Side-chain choices in a minibinder against a putative thiamine-phosphate synthase 2

How does a small helical protein cover a surface that is charged in one place and oily right beside it? That is the problem posed by this site on a putative thiamine-phosphate synthase 2 from Pseudomonadota, where arginines lie near aromatic rings and loops with exposed backbone. Covering nonpolar atoms is generally favorable, but polar groups that lose their water need new partners.

The target sequence is: MSDNFVLATGVDTLEENENRAFDLNGVSVLICKTVEGIYAVENMCTHQLQPLEGGRIRGCFVFCPLHGQRFDLKDGSPIGALTKKPIRVFPVKIENDDIYVDMSA

The starting binder, 88 residues long, is: GPPSPFPQPGGTPAENELEYRMEIMLNEMQKLYAKMEEGKLSKKAFLAALKGYRKKLEAMEVPEALKEEKQMYFQFIEKFRKQALAMQ

Modelled complex:
């Protein structure tokens, strides 16, 4: 049974295509507000352990700010030539206009 | 069947084509960088290739909507250059 949903922030604290990192249970989690929905991924590019925060969001992808390695926010899949390792994706729940992240996954 | 319901970037077909061209350049730079990391391309050859990509990007005329995106790709080129120069 998963019961480790942790409050990250309110939906209205983020602009469209904005991302912001939150420390949730000792993990840096990037919350990404996109035109398709809100996603949560580990805030670390798998190429060089570079934070993803501040990387451009386009559609449902985020660019690593260092060398532009992209990741699909839905499943963490890498797009680009720098790494084959996906990023961790966390389930998200919206409740009363607040964003909760399932940290047990 | 119908196209995927996943969103496209919010641009016109012409803007999407320009964006795709910049993505192709980025993917090629990434391939060359990976080769340099593996010792299969010299630092000098990689830096020469970046200079070529910079010239191509400088020559690419983009509408106002893509000017920030174009600047992002220049920043990637500069970060590639700085990291290549820092390698032993």
């Amino acid at each position: 049974m998963s019961d480790n949903f942790v409050l990250a922030t309110g939906v209205d604290t983020l602009e469209e295509n904005e991302n912001r990192a939150f420390d949730l249970n000792g993990v840096s989690v990037l919350i990404c507000k996109t035109v398709e929905g809100i996603y949560a991924v580990e805030n670390m590019c798998t190429h060089q352990l570079q934070p993803l925060e501040g990387g451009r969001i386009r559609g449902c992808f985020v660019f690593c700010p260092l060398h532009g390695q992209r990741f699909d926010l839905k499943d963490g899949s890498p797009i680009g030539a720098l790494t084959k390792k996906p990023i961790r994706v966390f389930p998200v729940k919206i409740e009363n206009d607040d964003i909760y992240v399932d940290m047990s996954a | 069947g119908p196209p995927s319901p996943f969103p496209q970037p919010g641009g016109t077909p012409a803007e999407n084509e320009l964006e795709y061209r910049m993505e192709i350049m980025l993917n090629e730079m990434q391939k060359l960088y990976a080769k340099m990391e593996e010792g299969k391309l010299s630092k000098k050859a990689f830096l020469a290739a970046l200079k070529g990509y910079r010239k191509k990007l400088e020559a690419m005329e983009v509408p106002e909507a893509l000017k920030e995106e174009k600047q992002m790709y220049f920043q990637f080129i500069e970060k590639f250059r700085k990291q290549a120069l820092a390698m032993q």

All structures and changes in binding described here are computed, not measured. Each round makes a variant of the running best, initially the starting binder, and ranks the two.

Does replacing Gln30 with Met render the binder less effective at binding the target? Yes, it is predicted to be far less effective. From helix 1, Gln30 hydrogen-bonds to the backbone of target His67, Gly68 and Ala81, and rests against Ala81 and Leu82. Methionine has a similar reach but no amide, so losing those bonds is the likely cause. The variant has no reliably modelled position on the target, and Gln30 stays.

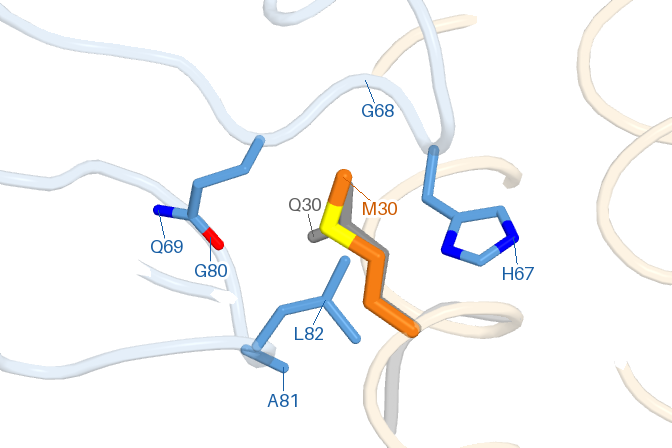
Gln30 to Met is laid onto the earlier design's pose, with the old side chain gray, the new one orange and target residues, including His67, Gly68 and Ala81, blue. Throughout, dashed lines are the polar contacts of just the one model drawn; the discussion ignores those that don't recur across predictions.

True or false: changing binder Phe76 to Glu weakens binding. True, predicted binding becomes much weaker. Phe76, in helix 3, nestles among target Phe63, Pro65, Leu66, His67 and Gly68. No dependable complex emerges with glutamate, which would remove the ring and probably bury a charge without a good partner.

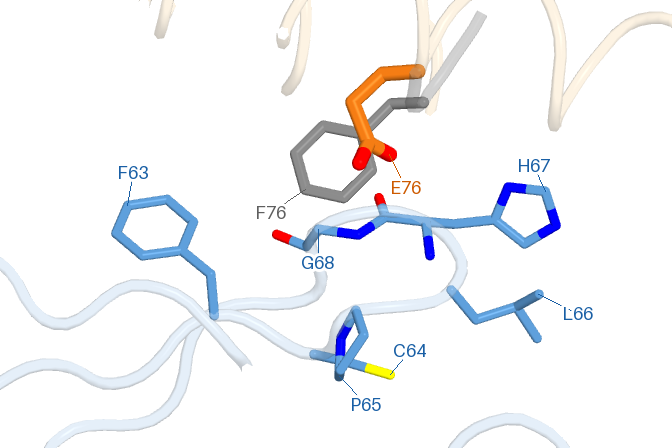
Phe76 to Glu is shown beside the target stretch from Phe63 to Gly68.

If the binder carried Phe76 to Asn, would its binding get stronger? No, it is expected to weaken greatly, and again the binder cannot be placed with confidence. Asparagine is neutral, so charge alone cannot explain both losses. The patch around target Phe63 and Pro65 appears to need a large nonpolar surface, and Phe76 is kept.

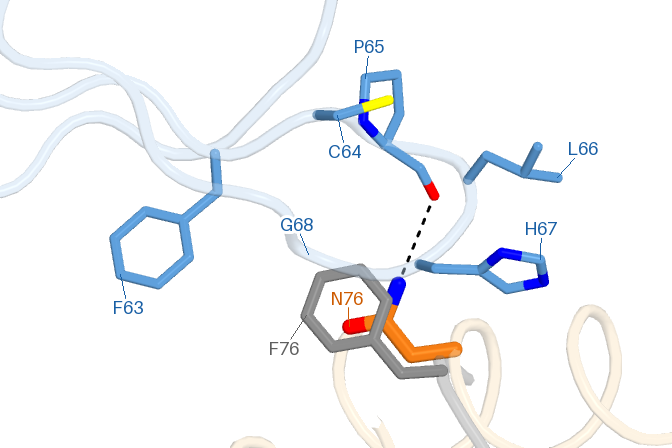
Phe76 to Asn is shown with target Phe63, Pro65, Leu66 and His67.

With Phe80 changed to Asn, does the binder become less sticky toward the target? Yes, less sticky in the prediction. One helical turn beyond binder Phe76, Phe80 lies against target His67. A small amide probably cannot cover the histidine as a ring does, although the variant's placement is too uncertain to show its contacts. The starting binder remains the running best.

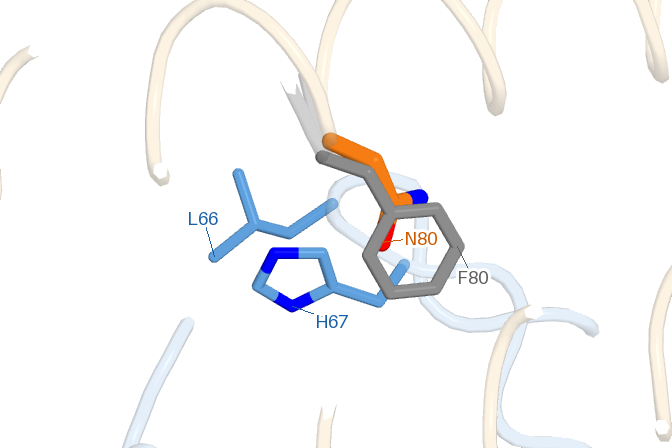
Phe80 to Asn is shown next to target Leu66 and His67.

Do Glu19 to Leu and Lys31 to Glu, both in helix 1, render the binder less effective? No, it is predicted to bind more effectively, and this variant becomes the running best. Glu19 lies along target Arg58 and forms a salt bridge with it, whereas Leu19 only grazes it. Meanwhile, binder Tyr73 gains a hydrogen bond to that arginine, perhaps compensating. Binder position 31 touches target Ala81 before and after. This round alone cannot assign the gain to either replacement.

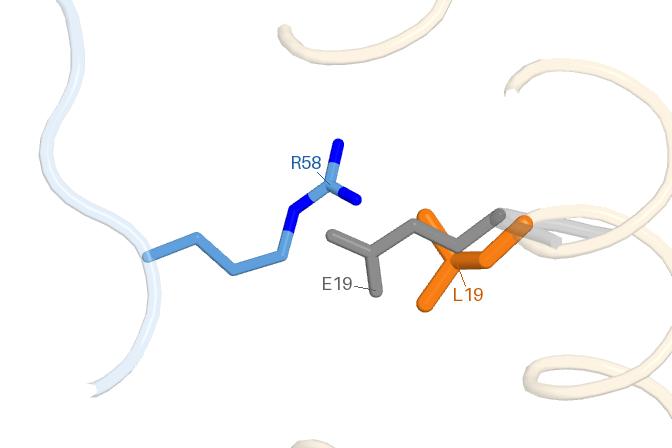
Glu19 to Leu is shown beside target Arg58.

True or false: Gln83 to Ser makes this a weaker binder. False, it is computed to be stronger, and Ser83 is carried forward. In the running best, Gln83 of helix 3 hydrogen-bonds to target Gln48 and leans on target His67. Serine instead hydrogen-bonds to His67. Its short side chain may offer a polar contact with less flexibility to lose on binding.

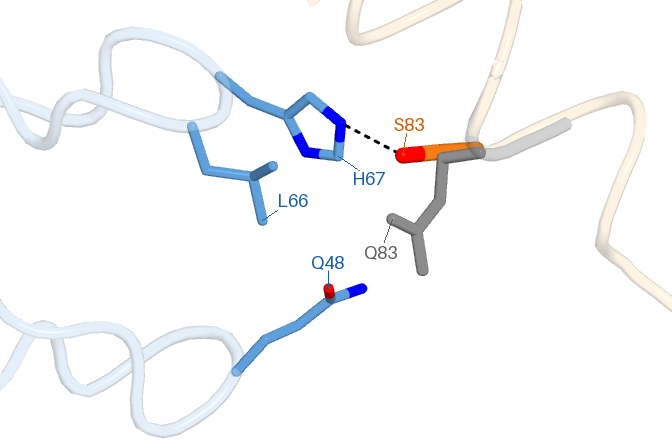
Gln83 to Ser is shown with target Gln48, Leu66 and His67.

If the binder carried Glu23 to Asp, would it hold the target more tightly? Yes, the modelled hold tightens, and Asp23 joins the running best. Both acids reach from helix 1 to form salt bridges with target Arg58 and Arg70. Aspartate gives up a contact with target Phe63, while binder Pro9 gains one with target Gly59. One plausible reading is that the shorter acid keeps both charge pairs while letting the nearby binder chain settle closer.

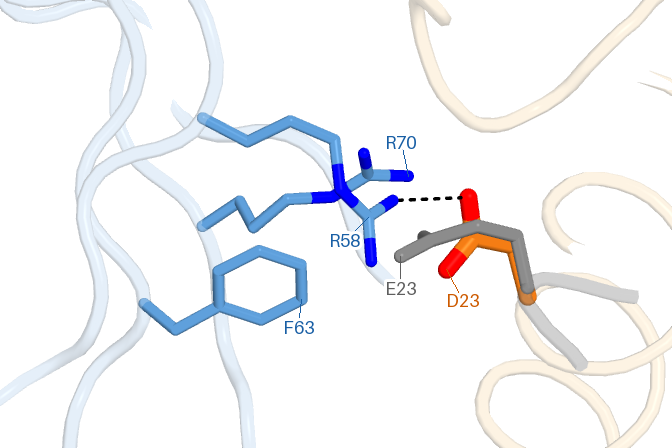
Glu23 to Asp is shown among target Arg58, Phe63 and Arg70.

With Phe6 changed to Ile, does the binder become less sticky? No, it is predicted to become stickier, and Ile6 is adopted. Phe6, in a binder loop, touches target Arg70 and Ile79. Ile6 sits against target Arg58, Phe61 and Arg70, and its backbone hydrogen-bonds to Arg58. Binder Leu19 now also rests on that arginine. The smaller, branched side chain seems to let the loop sit differently, bringing its main chain into play.

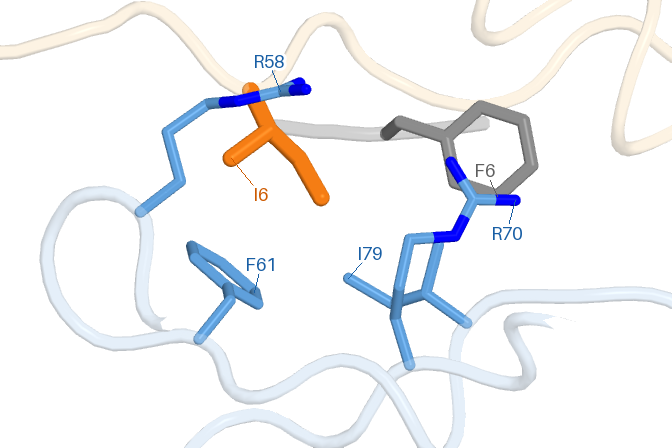
Phe6 to Ile is shown with the old binder laid onto the new pose, near target Arg58, Phe61, Arg70 and Ile79.

Does Phe80 to Tyr render the binder less effective? Yes, its computed binding falls, so Phe80 stays. Tyrosine keeps the contact with target His67 and adds a hydrogen bond to that residue's backbone, while binder Asn27 gains one to target Arg70. These contacts do not explain the loss. Possibly the hydroxyl costs more to strip of water than its bond repays.

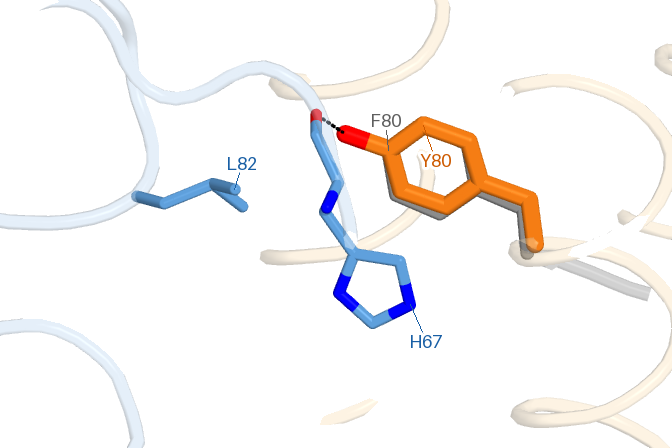
Phe80 to Tyr is shown with target His67 and Leu82.

True or false: Glu31 to Lys together with Lys79 to Asn makes the binder weaker. False, its predicted binding barely shifts, and neither replacement is kept. Binder position 31 still touches target Ala81. In helix 3, Lys79 hydrogen-bonds to the backbone of target Pro65 and lies against Leu66. Asn79 preserves both contacts, adds a bond to the Leu66 backbone, and bonds through its own backbone to target His67. The extra bonds may merely replace ones made with water.

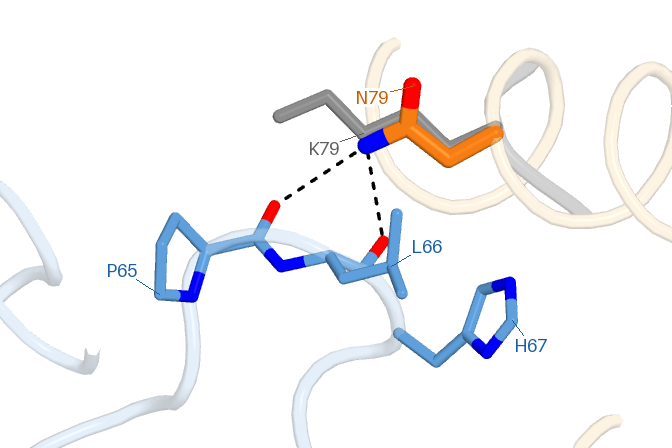
Lys79 to Asn is shown beside target Pro65, Leu66 and His67.

If the binder carried Phe80 to Trp, would its binding get stronger? No, it is expected to weaken instead, leaving the running best unchanged. Tryptophan rests on target His67 as phenylalanine does, but its larger ring finds no additional partner. Taken with tyrosine, this suggests that being aromatic is not enough, and that the size and shape of the ring matter.

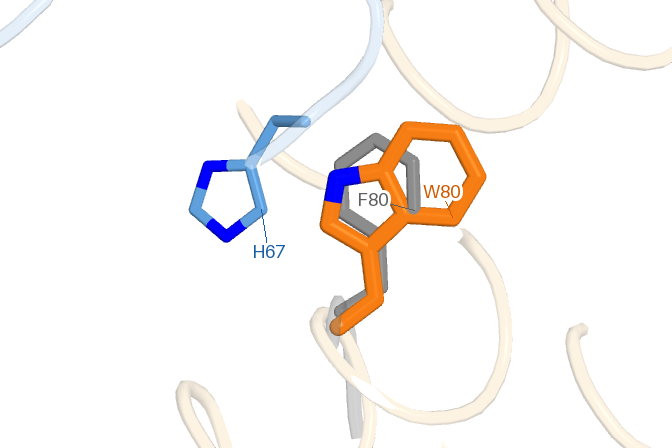
Phe80 to Trp is shown against target His67.

With Glu31 to Lys on its own, does the binder become less sticky? No, it is modelled as about equally sticky, and Glu31 remains. Either side chain touches target Ala81, whose methyl group offers no charge to pair with, and binder Glu69 picks up a packing contact with target Arg58. This reversal hints that Leu19 supplies the gain from the earlier paired replacement, though the binder has since changed elsewhere.

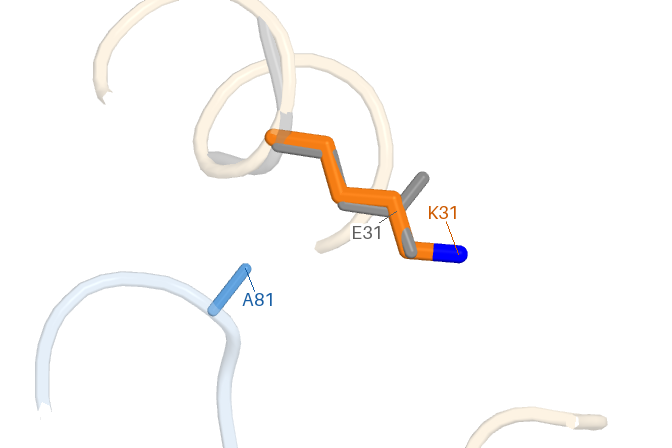
Glu31 to Lys is shown next to target Ala81.

Does Glu37 to Leu render the binder less effective? No, it is predicted to be about as effective, and the replacement is not adopted. Glu37, in helix 1, hydrogen-bonds to target His47, whereas leucine makes no lasting contact with the target. Binder Tyr33 also loses its contact with target Leu82. Both interactions therefore appear dispensable in this setting.

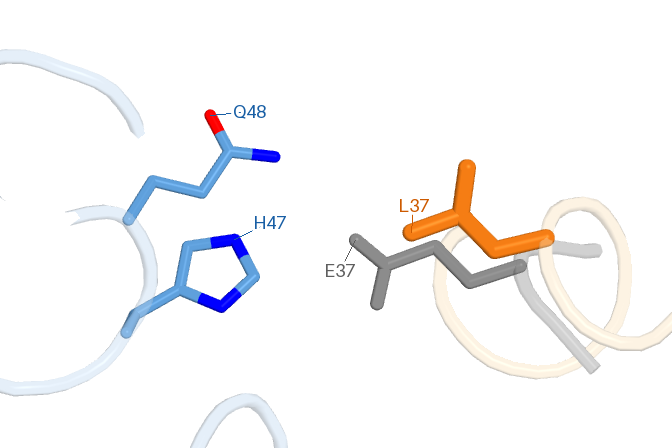
Glu37 to Leu is shown with target His47 and Gln48.

True or false: Leu19 to Gln combined with Phe80 to Ser weakens the binder. True, computed binding is weaker, and both are set aside. Gln19 still lies against target Arg58, but Ser80 scarcely reaches target His67. Binder Ile6 loses its backbone hydrogen bond to Arg58, while binder Glu37 gains packing against target His47. Loss of the ring would fit the earlier asparagine result at binder position 80, but the two replacements cannot be separated here.

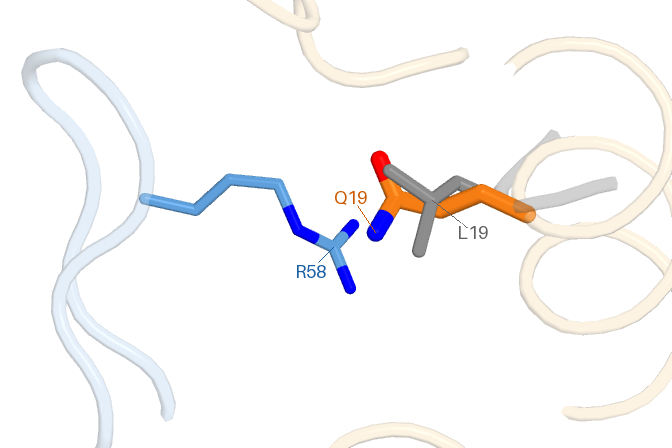
Leu19 to Gln is shown beside target Arg58.

If the binder carried Lys79 to Ile, would its binding strengthen? No, predicted binding stays about the same, so Lys79 is retained. Isoleucine loses the hydrogen bond to the backbone of target Pro65, keeps contact with Leu66 and adds contact with His67. Nonpolar packing may offset the missing bond, or that bond may contribute little.

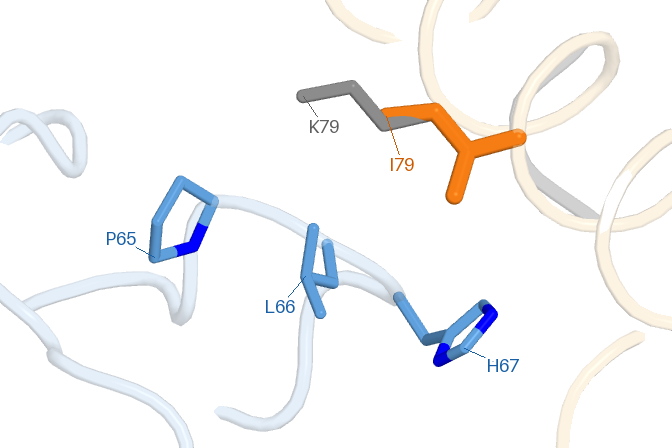
Binder Lys79 to Ile is shown with target Pro65, Leu66 and His67.

With Glu69 changed to Tyr, is the binder less sticky? No, its computed stickiness is about equal, and Glu69 stays. This helix 3 glutamate touches target Arg56 and forms salt bridges with both Arg56 and Arg58. Tyrosine lies against both arginines instead, and binder Glu68 takes up a salt bridge with Arg56. Aromatic rings suit the flat charged end of arginine, so the ring and the neighboring acid may together make up the difference.

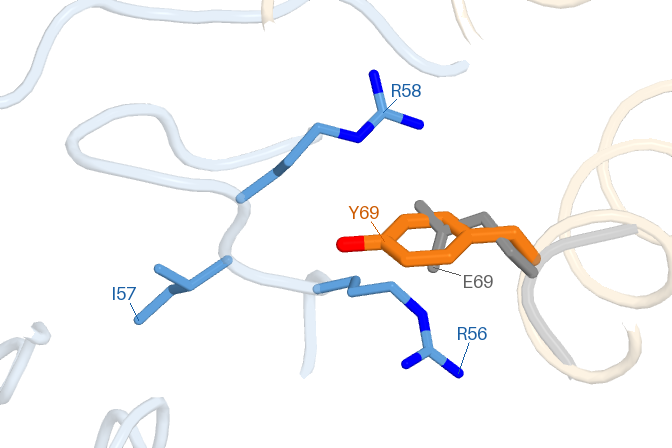
Glu69 to Tyr is shown beside target Arg56, Ile57 and Arg58.

Does Met72 to Glu render the binder less effective? No, the prediction is essentially unchanged, and the running best keeps Met72. From helix 3, methionine touches target Arg56 and Phe63. Glutamate loses the phenylalanine contact but stays against the arginine and forms a salt bridge with it. Where charged and oily surfaces meet, this seems to be an even trade.

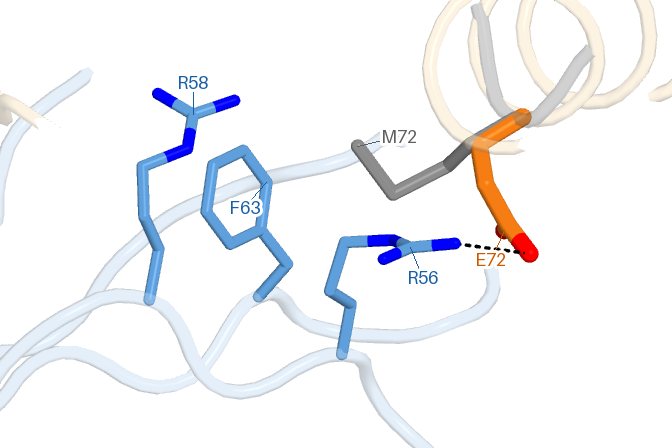
Met72 to Glu is shown among target Arg56, Arg58 and Phe63.

True or false: Phe80 to Arg makes the binder weaker. True, it is predicted to be far weaker, and Phe80 stays. No trustworthy arrangement of the complex is found, so the new contacts are unknown. A long, flexible, positively charged side chain is probably a poor substitute for a neutral ring against target His67, particularly if it must shed water to fit.

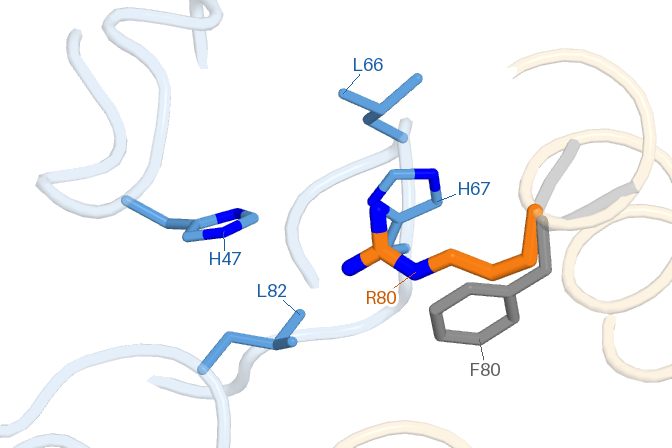
Phe80 to Arg is laid onto the earlier design's pose, near target His47, Leu66, His67 and Leu82.

Which design ranks highest overall? It carries Phe6 to Ile, Glu19 to Leu, Glu23 to Asp, Lys31 to Glu and Gln83 to Ser. Its predicted binding is far better than that of the starting binder, and its interface is modelled with confidence.

Its sequence is: GPPSPIPQPGGTPAENELLYRMDIMLNEMQELYAKMEEGKLSKKAFLAALKGYRKKLEAMEVPEALKEEKQMYFQFIEKFRKSALAMQ

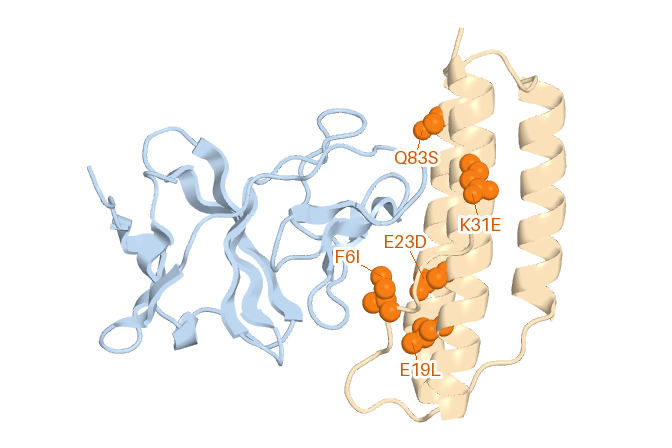
The whole final complex is shown with the target pale blue, the binder pale orange and the side chains that differ from the start as orange spheres.

What does this target want from a binder? Around target His67, the predictions favor glutamine at binder position 30 to bond with exposed backbone, phenylalanines at 76 and 80 to supply nonpolar cover, and a small hydrogen-bonding serine at 83. Near target Arg58 and Arg70, they favor a short acid at binder position 23 and a branched nonpolar residue at 6, with less direct support for leucine at 19. Binder positions 31, 37, 69, 72 and 79 tolerate the alternatives tried.

What should be avoided? The predictions argue against removing the amide at binder position 30, putting a small polar or acidic residue at 76, or making 80 smaller, bulkier or charged. They favor side chains that fit their local surface over simply adding hydrogen bonds or salt bridges.